The target is a PepSY-like domain-containing protein from Alphaproteobacteria, possibly a single domain of it: MTRALSIFAVATGVISLAACERTGPQAPTASAPAAAAAPATTITPTAGPDLPGAVRAVVLTARPGMIISEAELKEREGRRYYDVEGRMADGSDIELDLLETPSGWKVVEVQRDLPWNKVPGRVREAVEGARAGFTPVRVIESTQADDGSVIYELFAEGQPATPALEVRVRDGQAEVLKEVWPH

The starting binder is a nanobody, numbered sequentially rather than by an antibody scheme: EVQLLESGGGLVQPGGSLRLSCAASGFSVSTSTVSWVRQAPGKGPEWVSGISSYSGTIYYADSVKGRFTISRDNSKNTLYLQMNSLRAEDTAVYYCAKHRFFKFGTDDLAYRGQGTLVTVSS

A model of the two together, with the target as the first chain:
Amino acid sequence: MTRALSIFAVATGVISLAACERTGPQAPTASAPAAAAAPATTITPTAGPDLPGAVRAVVLTARPGMIISEAELKEREGRRYYDVEGRMADGSDIELDLLETPSGWKVVEVQRDLPWNKVPGRVREAVEGARAGFTPVRVIESTQADDGSVIYELFAEGQPATPALEVRVRDGQAEVLKEVWPH
Amino acid sequence: EVQLLESGGGLVQPGGSLRLSCAASGFSVSTSTVSWVRQAPGKGPEWVSGISSYSGTIYYADSVKGRFTISRDNSKNTLYLQMNSLRAEDTAVYYCAKHRFFKFGTDDLAYRGQGTLVTVSS
Repeated sequence: MTRALSIFAVATGVISLAACERTGPQAPTASAPAAAAAPATTITPTAGPDLPGAVRAVVLTARPGMIISEAELKEREGRRYYDVEGRMADGSDIELDLLETPSGWKVVEVQRDLPWNKVPGRVREAVEGARAGFTPVRVIESTQADDGSVIYELFAEGQPATPALEVRVRDGQAEVLKEVWPH
Repeated sequence: EVQLLESGGGLVQPGGSLRLSCAASGFSVSTSTVSWVRQAPGKGPEWVSGISSYSGTIYYADSVKGRFTISRDNSKNTLYLQMNSLRAEDTAVYYCAKHRFFKFGTDDLAYRGQGTLVTVSS
């Protein structure tokens, strides 16, 4: 029996070149593009009770009160990630993405569903300025550990798979992004 | 092992109805982000409808809103798609999918089944 695995969410953190020679105008040497081969990501589902204690401790330190439901161990190019999913006490969905480092597991991204009425006022004002009267049917808040920015993905009715608007908050400033946030 | 098995496809006339089922194992539909995705011949995948993980919020693509109803039966670990007022453009292979995260993008699929064919033809 063949399980169809359609994992093409591989663009996140994608290494640009890997396989056959691909030549731009000035490329002296090109390896073959990895895009022709499926990304070599190993995904191992992990039930919440089986989550390693070190990973659980990092998650619950970052988000006290999170109820962990499931996780995935992802292995790609010698690096190990845990994506840990659950909910907060208010019932909202949340996910923490962790990277294994020599000093232990570190949170690299936190994503959660956020009701529109709990989105910060500076984000709501930026949205009104860019698209008057817009009310999203879904908002996903994504906190990036590397630069401390927070991305708000706002989804229009009827198009919940692709954000209609994205707003970045960094250094207290809200900016409507002209292009979809690269993930 | 995660498995998804779609059923209920078939040939139906325009204006007709079908109910698709997706039996899931290896994960709980009640706590996962799950969706129906379809692929018409010669086209890329199109997201149709989904249920977010814990919140249980239901979303539809504009192309099916008002005609299709997604639901789940947590006791049977099964996802459903009731399709009414079918049109020729609904002809596609329909896949049940579990998303890696709580987002619905087709790039976020972790698992999908082999699909069930729906043909809408007079």

The site is a largely acidic face of strands and adjoining loops. From CDR3, binder Lys98, Arg100 and Lys103 form salt bridges with target Glu70, Glu72 and Glu153, while binder Phe102 rests among target Asp93, Gln111, Arg112 and Ile140. CDR2 meets target Ser69, Glu85 and Asp93, and the framework lies against the target loop from Glu157 to Ala161. All structures and binding outcomes here are computed predictions, not experimental observations. Each step modifies the best design so far, the incumbent.

The first step, Tyr54→His with Phe102→Asp, ranks worse. Binder Tyr54 ordinarily hydrogen-bonds to target Ser69, and binder Phe102 lies against target Asp93 and Glu95. The variant cannot be placed reliably, so repulsion between the new aspartate and those acids is only a plausible explanation.

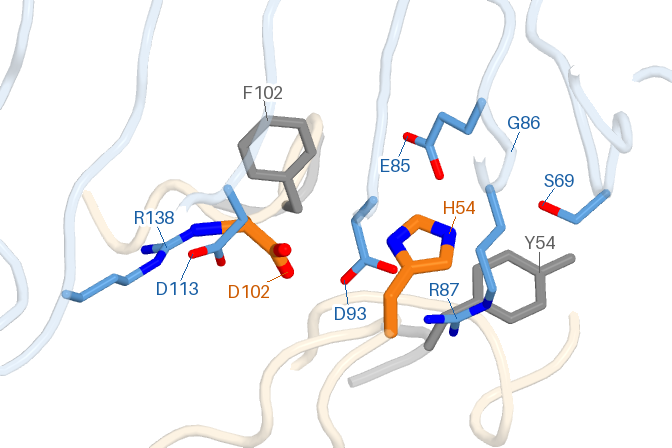
Phe102→Asp and Tyr54→His near target Ser69 and Asp93, with old side chains gray, new ones orange and target residues blue. The close-ups each come from a single predicted structure, whose polar contacts are dashed; the text follows the consensus of the predictions, so the two can differ.

For Arg100→Gly with Asp107→Glu, the predicted effect is negative. Glycine gives up the packing and salt bridge with target Glu72, and in a shifted pose binder Glu107 approaches target Glu21. Both the lost attraction and the added repulsion may contribute.

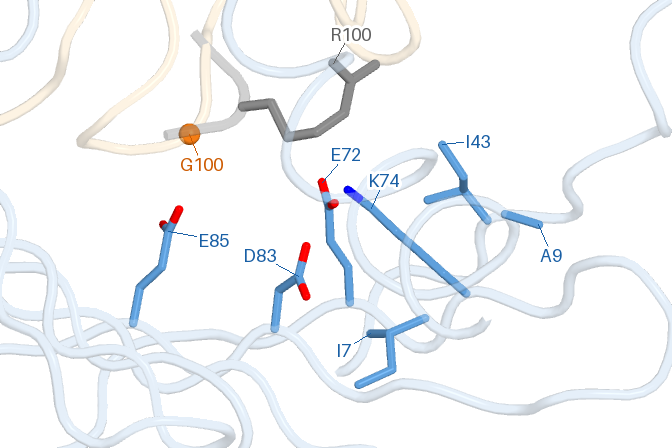
Arg100→Gly near target Glu72, Lys74 and Glu85.

Phe101→Gly with Lys103→His ranks better, and both changes are carried forward. Glycine sheds the packing against target Asp83 and Glu95. Histidine stays against target Ile140 and replaces the salt bridge to target Glu153 with packing and a hydrogen bond. Binder Ser53 meanwhile switches its hydrogen bond from target Glu85 to Asp93. Removing a bulky ring may let the loop settle differently, though neither change is tested alone.

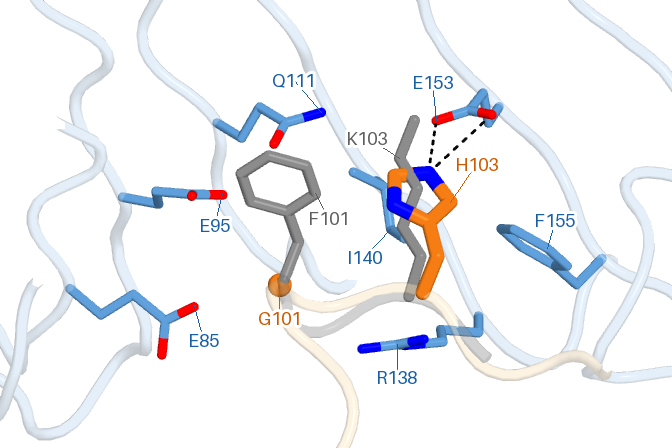
Lys103→His and Phe101→Gly near target Glu95, Ile140 and Glu153.

Ser32→Arg with Lys98→Tyr is expected to reduce affinity. Arginine turns a hydrogen bond with target Glu70 into salt bridges with Glu70 and Glu72, while tyrosine trades the lysine's bridge to Glu70 for a hydrogen bond to Glu72. These acids may be better served by a positive charge from CDR3 than from CDR1.

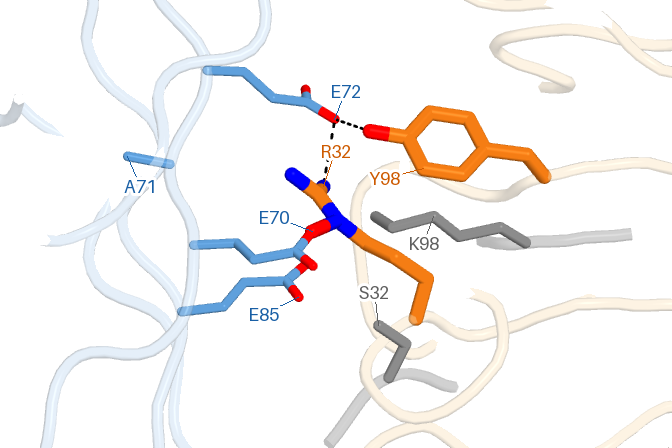
Ser32→Arg and Lys98→Tyr near target Glu70 and Glu72.

Combining Phe102→Tyr and His103→Asn gives a design that ranks far worse. The incumbent's rings both rest on target Ile140; the changes add a hydroxyl to one and replace the other with a small amide. Either could disturb the fit, but no dependable pose is available to show how.

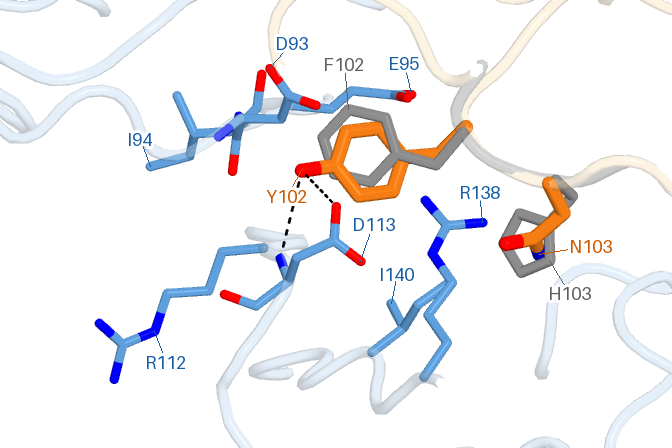
Phe102→Tyr and His103→Asn near target Asp93, Arg138 and Ile140.

The predicted effect of Ser52→Glu with His103→Ala is strongly negative. The pose is again uncertain. Alanine cannot keep the histidine's hydrogen bond to target Glu153, and glutamate puts a presumably unwelcome negative charge where serine grazes target Asp93 and Asp113.

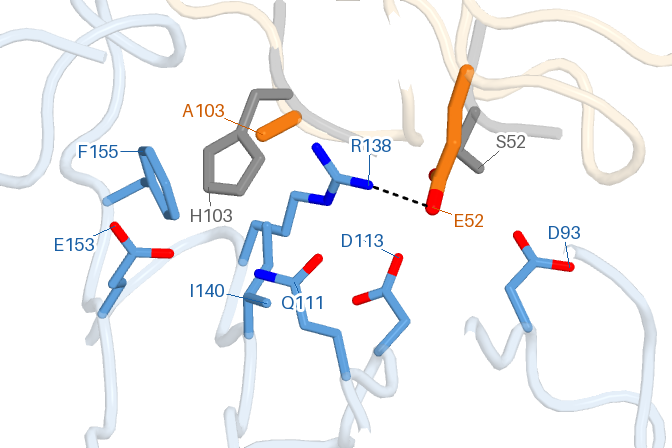
His103→Ala and Ser52→Glu near target Asp93, Asp113 and Glu153.

Ser53→Ala with Phe102→Leu is expected to enhance affinity greatly, and the pair joins the incumbent. Alanine loses the hydrogen bond to target Asp93. Leucine releases target Ile94 and Glu95 but still packs against Asp93, Gln111, Arg112 and Ile140, and its backbone hydrogen bond to target Arg138 survives. Lost contacts do not explain such a gain; the smaller side chains may simply sit more comfortably in the adjusted pose.

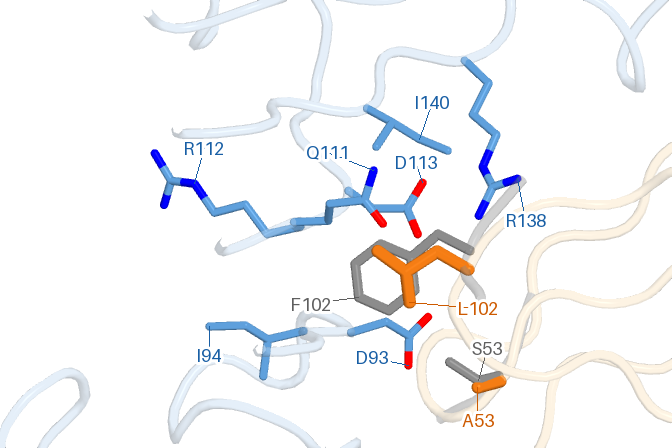
Phe102→Leu and Ser53→Ala near target Asp93, Gln111 and Arg138.

With Ser32→His and Ser52→Arg, the design ranks far worse. Histidine preserves the hydrogen bond to target Glu70. Arginine gains salt bridges to target Asp93 and Asp113, but it also approaches target Arg138, and binder Ser55 loses its backbone hydrogen bond to Asp93. Both charges tried at position 52 accompany large setbacks, suggesting that this mixed-charge patch prefers a small neutral residue.

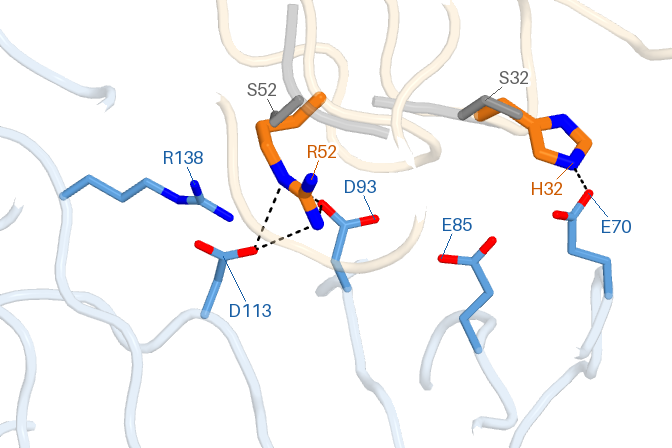
Ser52→Arg and Ser32→His near target Glu70, Asp93 and Arg138.

Ala53→Tyr with Ser55→Lys has a negative predicted effect. Tyrosine reaches further than alanine, hydrogen-bonding to target Ser69 and packing against Gly86 and Asp93. Lysine, however, forfeits the serine's hydrogen bonds to Asp93 and forms no salt bridge in return, a loss that may outweigh the added packing.

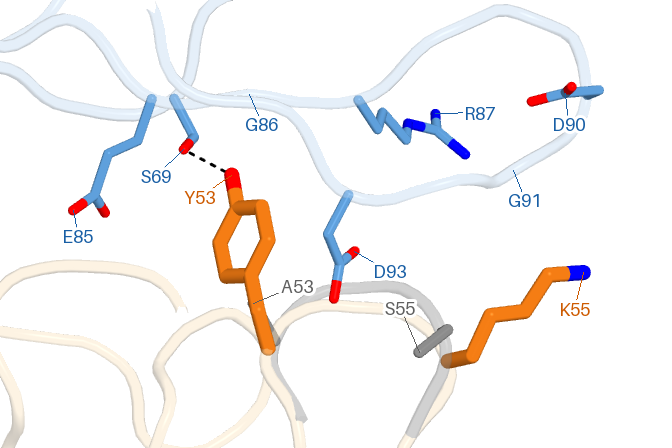
Ala53→Tyr and Ser55→Lys near target Ser69, Gly86 and Asp93.

The step pairing Ala53→Val with Leu102→Trp is expected to reduce affinity sharply. Valine, like alanine, only brushes the target. Tryptophan regains target Ile94 and Glu95 but leaves Ile140. As the pose moves, binder Arg100 stops packing against target Glu72 and binder Gly101 loses a backbone hydrogen bond to target Glu85, consistent with the large ring displacing its own loop.

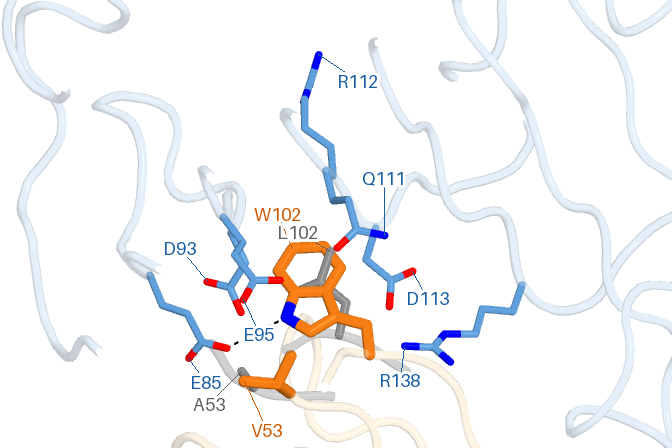
Leu102→Trp and Ala53→Val near target Glu85, Asp93 and Glu95.

Tyr59→Ile with His103→Arg ranks worse. Isoleucine keeps target Val137 and Arg138 but no longer reaches Pro160. Arginine forms a salt bridge with target Glu153 while giving up the histidine's packing against Ile140. Binder Asp62 and Phe104 also lose their contacts with target Gly158 and Ala161, so a looser hold on that loop is a likely cost.

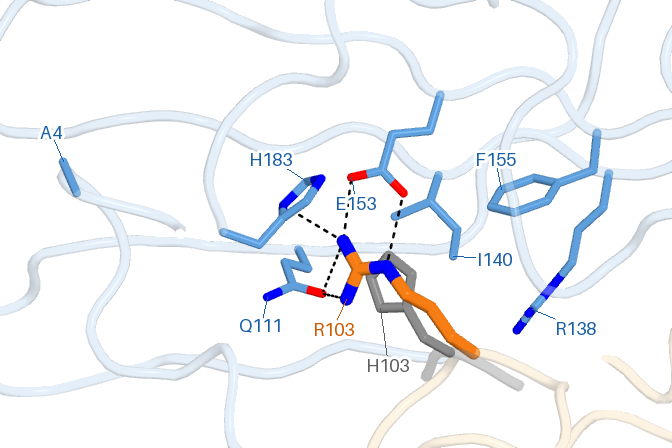
His103→Arg near target Gln111, Ile140, Glu153 and His183.

For Ser55→Glu with Tyr111→His, the predicted effect is roughly neutral, and the incumbent stays. Glutamate retains the backbone hydrogen bond to target Asp93 and adds packing against Ser92, perhaps offsetting its closeness to the acidic Asp93 and Asp113. Histidine makes no lasting contact, replacing a tyrosine that only skims the target.

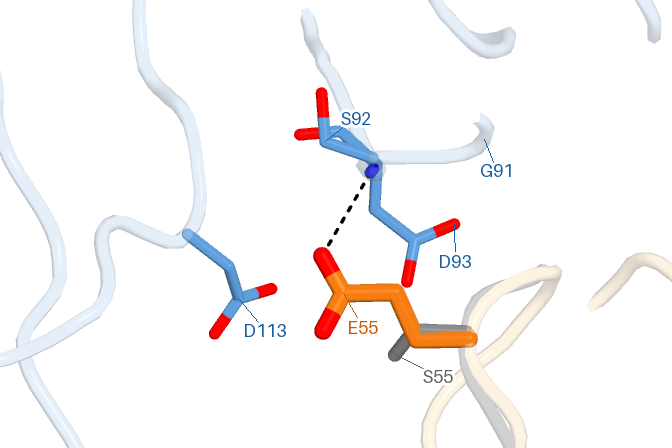
Ser55→Glu near target Ser92, Asp93 and Asp113.

Phe104→Tyr together with Asp107→Ala is expected to reduce affinity. Tyrosine keeps the ring against target Ala161 and adds contact with Arg138, while neither residue at binder position 107 engages the target steadily. The pose moves, but the contacts offer no clear reason for the decline.

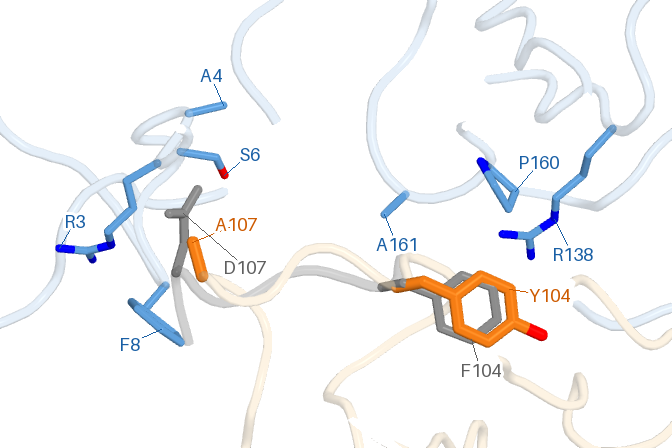
Asp107→Ala and Phe104→Tyr with target Arg138, Pro160 and Ala161.

Paired instead with Gly105→Ala, Phe104→Tyr ranks worse. Before and after, the ring rests on target Ala161 and binder residue 105 lightly touches it. The shared tyrosine makes its hydroxyl a suspect in both steps, although it is never tested alone.

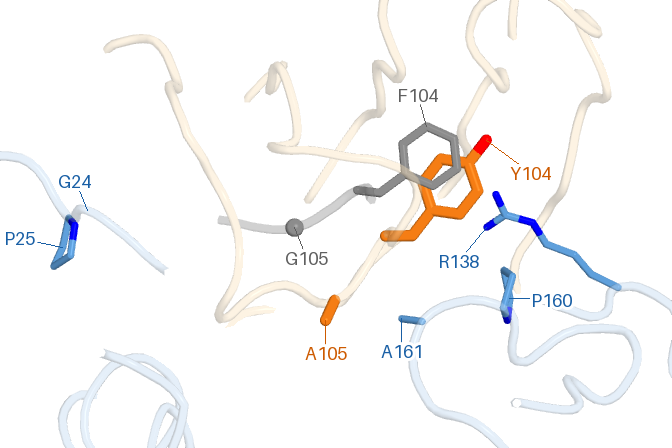
Phe104→Tyr and Gly105→Ala near target Pro160 and Ala161.

Thr31→Glu with Val34→Thr has a positive predicted effect, and both are retained. Where threonine merely grazes target Ser69, glutamate packs against it and forms a salt bridge with target Arg87. Binder position 34 has no stable target contact in either form. The new charge pair is the likelier cause, though an indirect contribution from binder Thr34 remains possible.

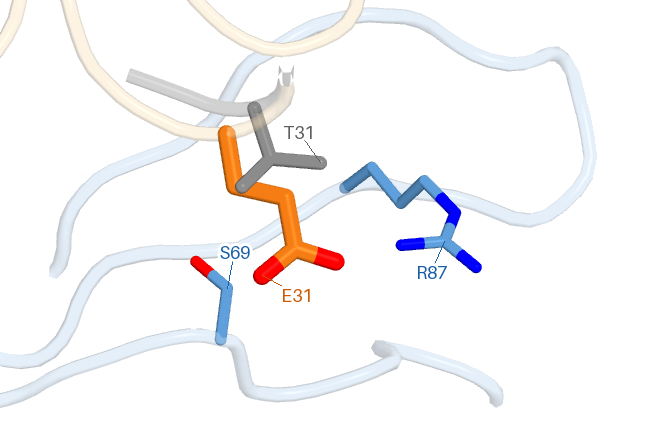
Thr31→Glu near target Ser69 and Arg87.

Ser28→Lys with Tyr54→Ser ranks about the same and is not adopted. Binder position 28 stays off the interface. Serine at 54 loses target Gly91 but keeps the packing against Arg87 and the backbone hydrogen bond to Asp93. Binder Glu31 loses its salt bridge while binder Ala53 gains a backbone hydrogen bond to target Asp93, and these effects may cancel.

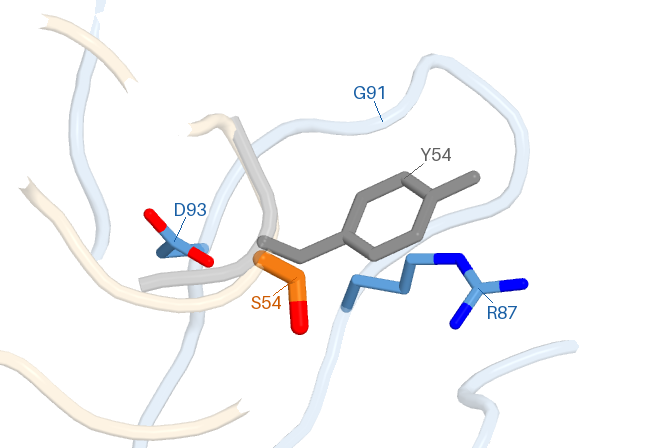
Tyr54→Ser near target Arg87, Gly91 and Asp93.

The best design carries Thr31→Glu, Val34→Thr, Ser53→Ala, Phe101→Gly, Phe102→Leu and Lys103→His. It ranks far better than the start and has a confidently modelled interface. Its sequence is: EVQLLESGGGLVQPGGSLRLSCAASGFSVSESTTSWVRQAPGKGPEWVSGISAYSGTIYYADSVKGRFTISRDNSKNTLYLQMNSLRAEDTAVYYCAKHRGLHFGTDDLAYRGQGTLVTVSS

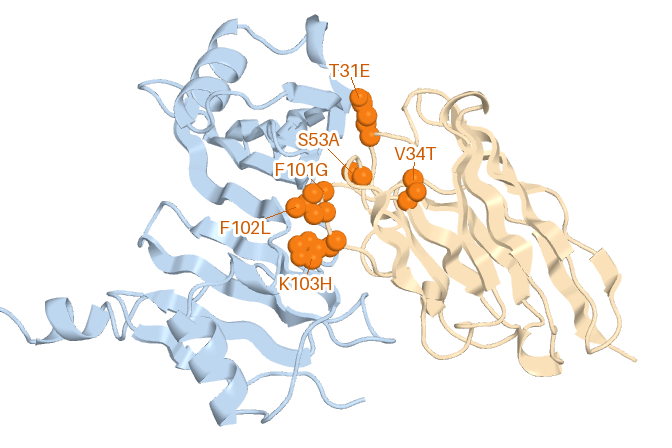
The final complex, with the target pale blue, the binder pale orange and side chains that differ from the start as orange spheres.

Against this target, the predictions favor a compact CDR3 tip: glycine at 101 for a backbone hydrogen bond to target Glu85, a medium aliphatic residue at 102 against target Asp93, Gln111 and Arg112, histidine at 103 beside target Ile140 and Glu153, and phenylalanine at 104 on target Ala161. Around it they favor matched charges, with binder Lys98, Arg100 and Lys65 facing target Glu70, Glu72 and Glu157, and binder Glu31 facing target Arg87. CDR2 fares best with small neutral residues at 52 and 53 and with backbone hydrogen bonds from 54 and 55 to target Asp93, while binder Trp47, Tyr59 and Asp62 hold the target loop around Pro160.

Because the changes come in pairs, single-position preferences remain inferences. With that caution, the predictions disfavor aromatic bulk or an acid at 102, either charge at 52, tyrosine at 104 and removal of the positive charges at 98 and 100. They also argue against adding a salt bridge at the expense of existing packing and backbone hydrogen bonds.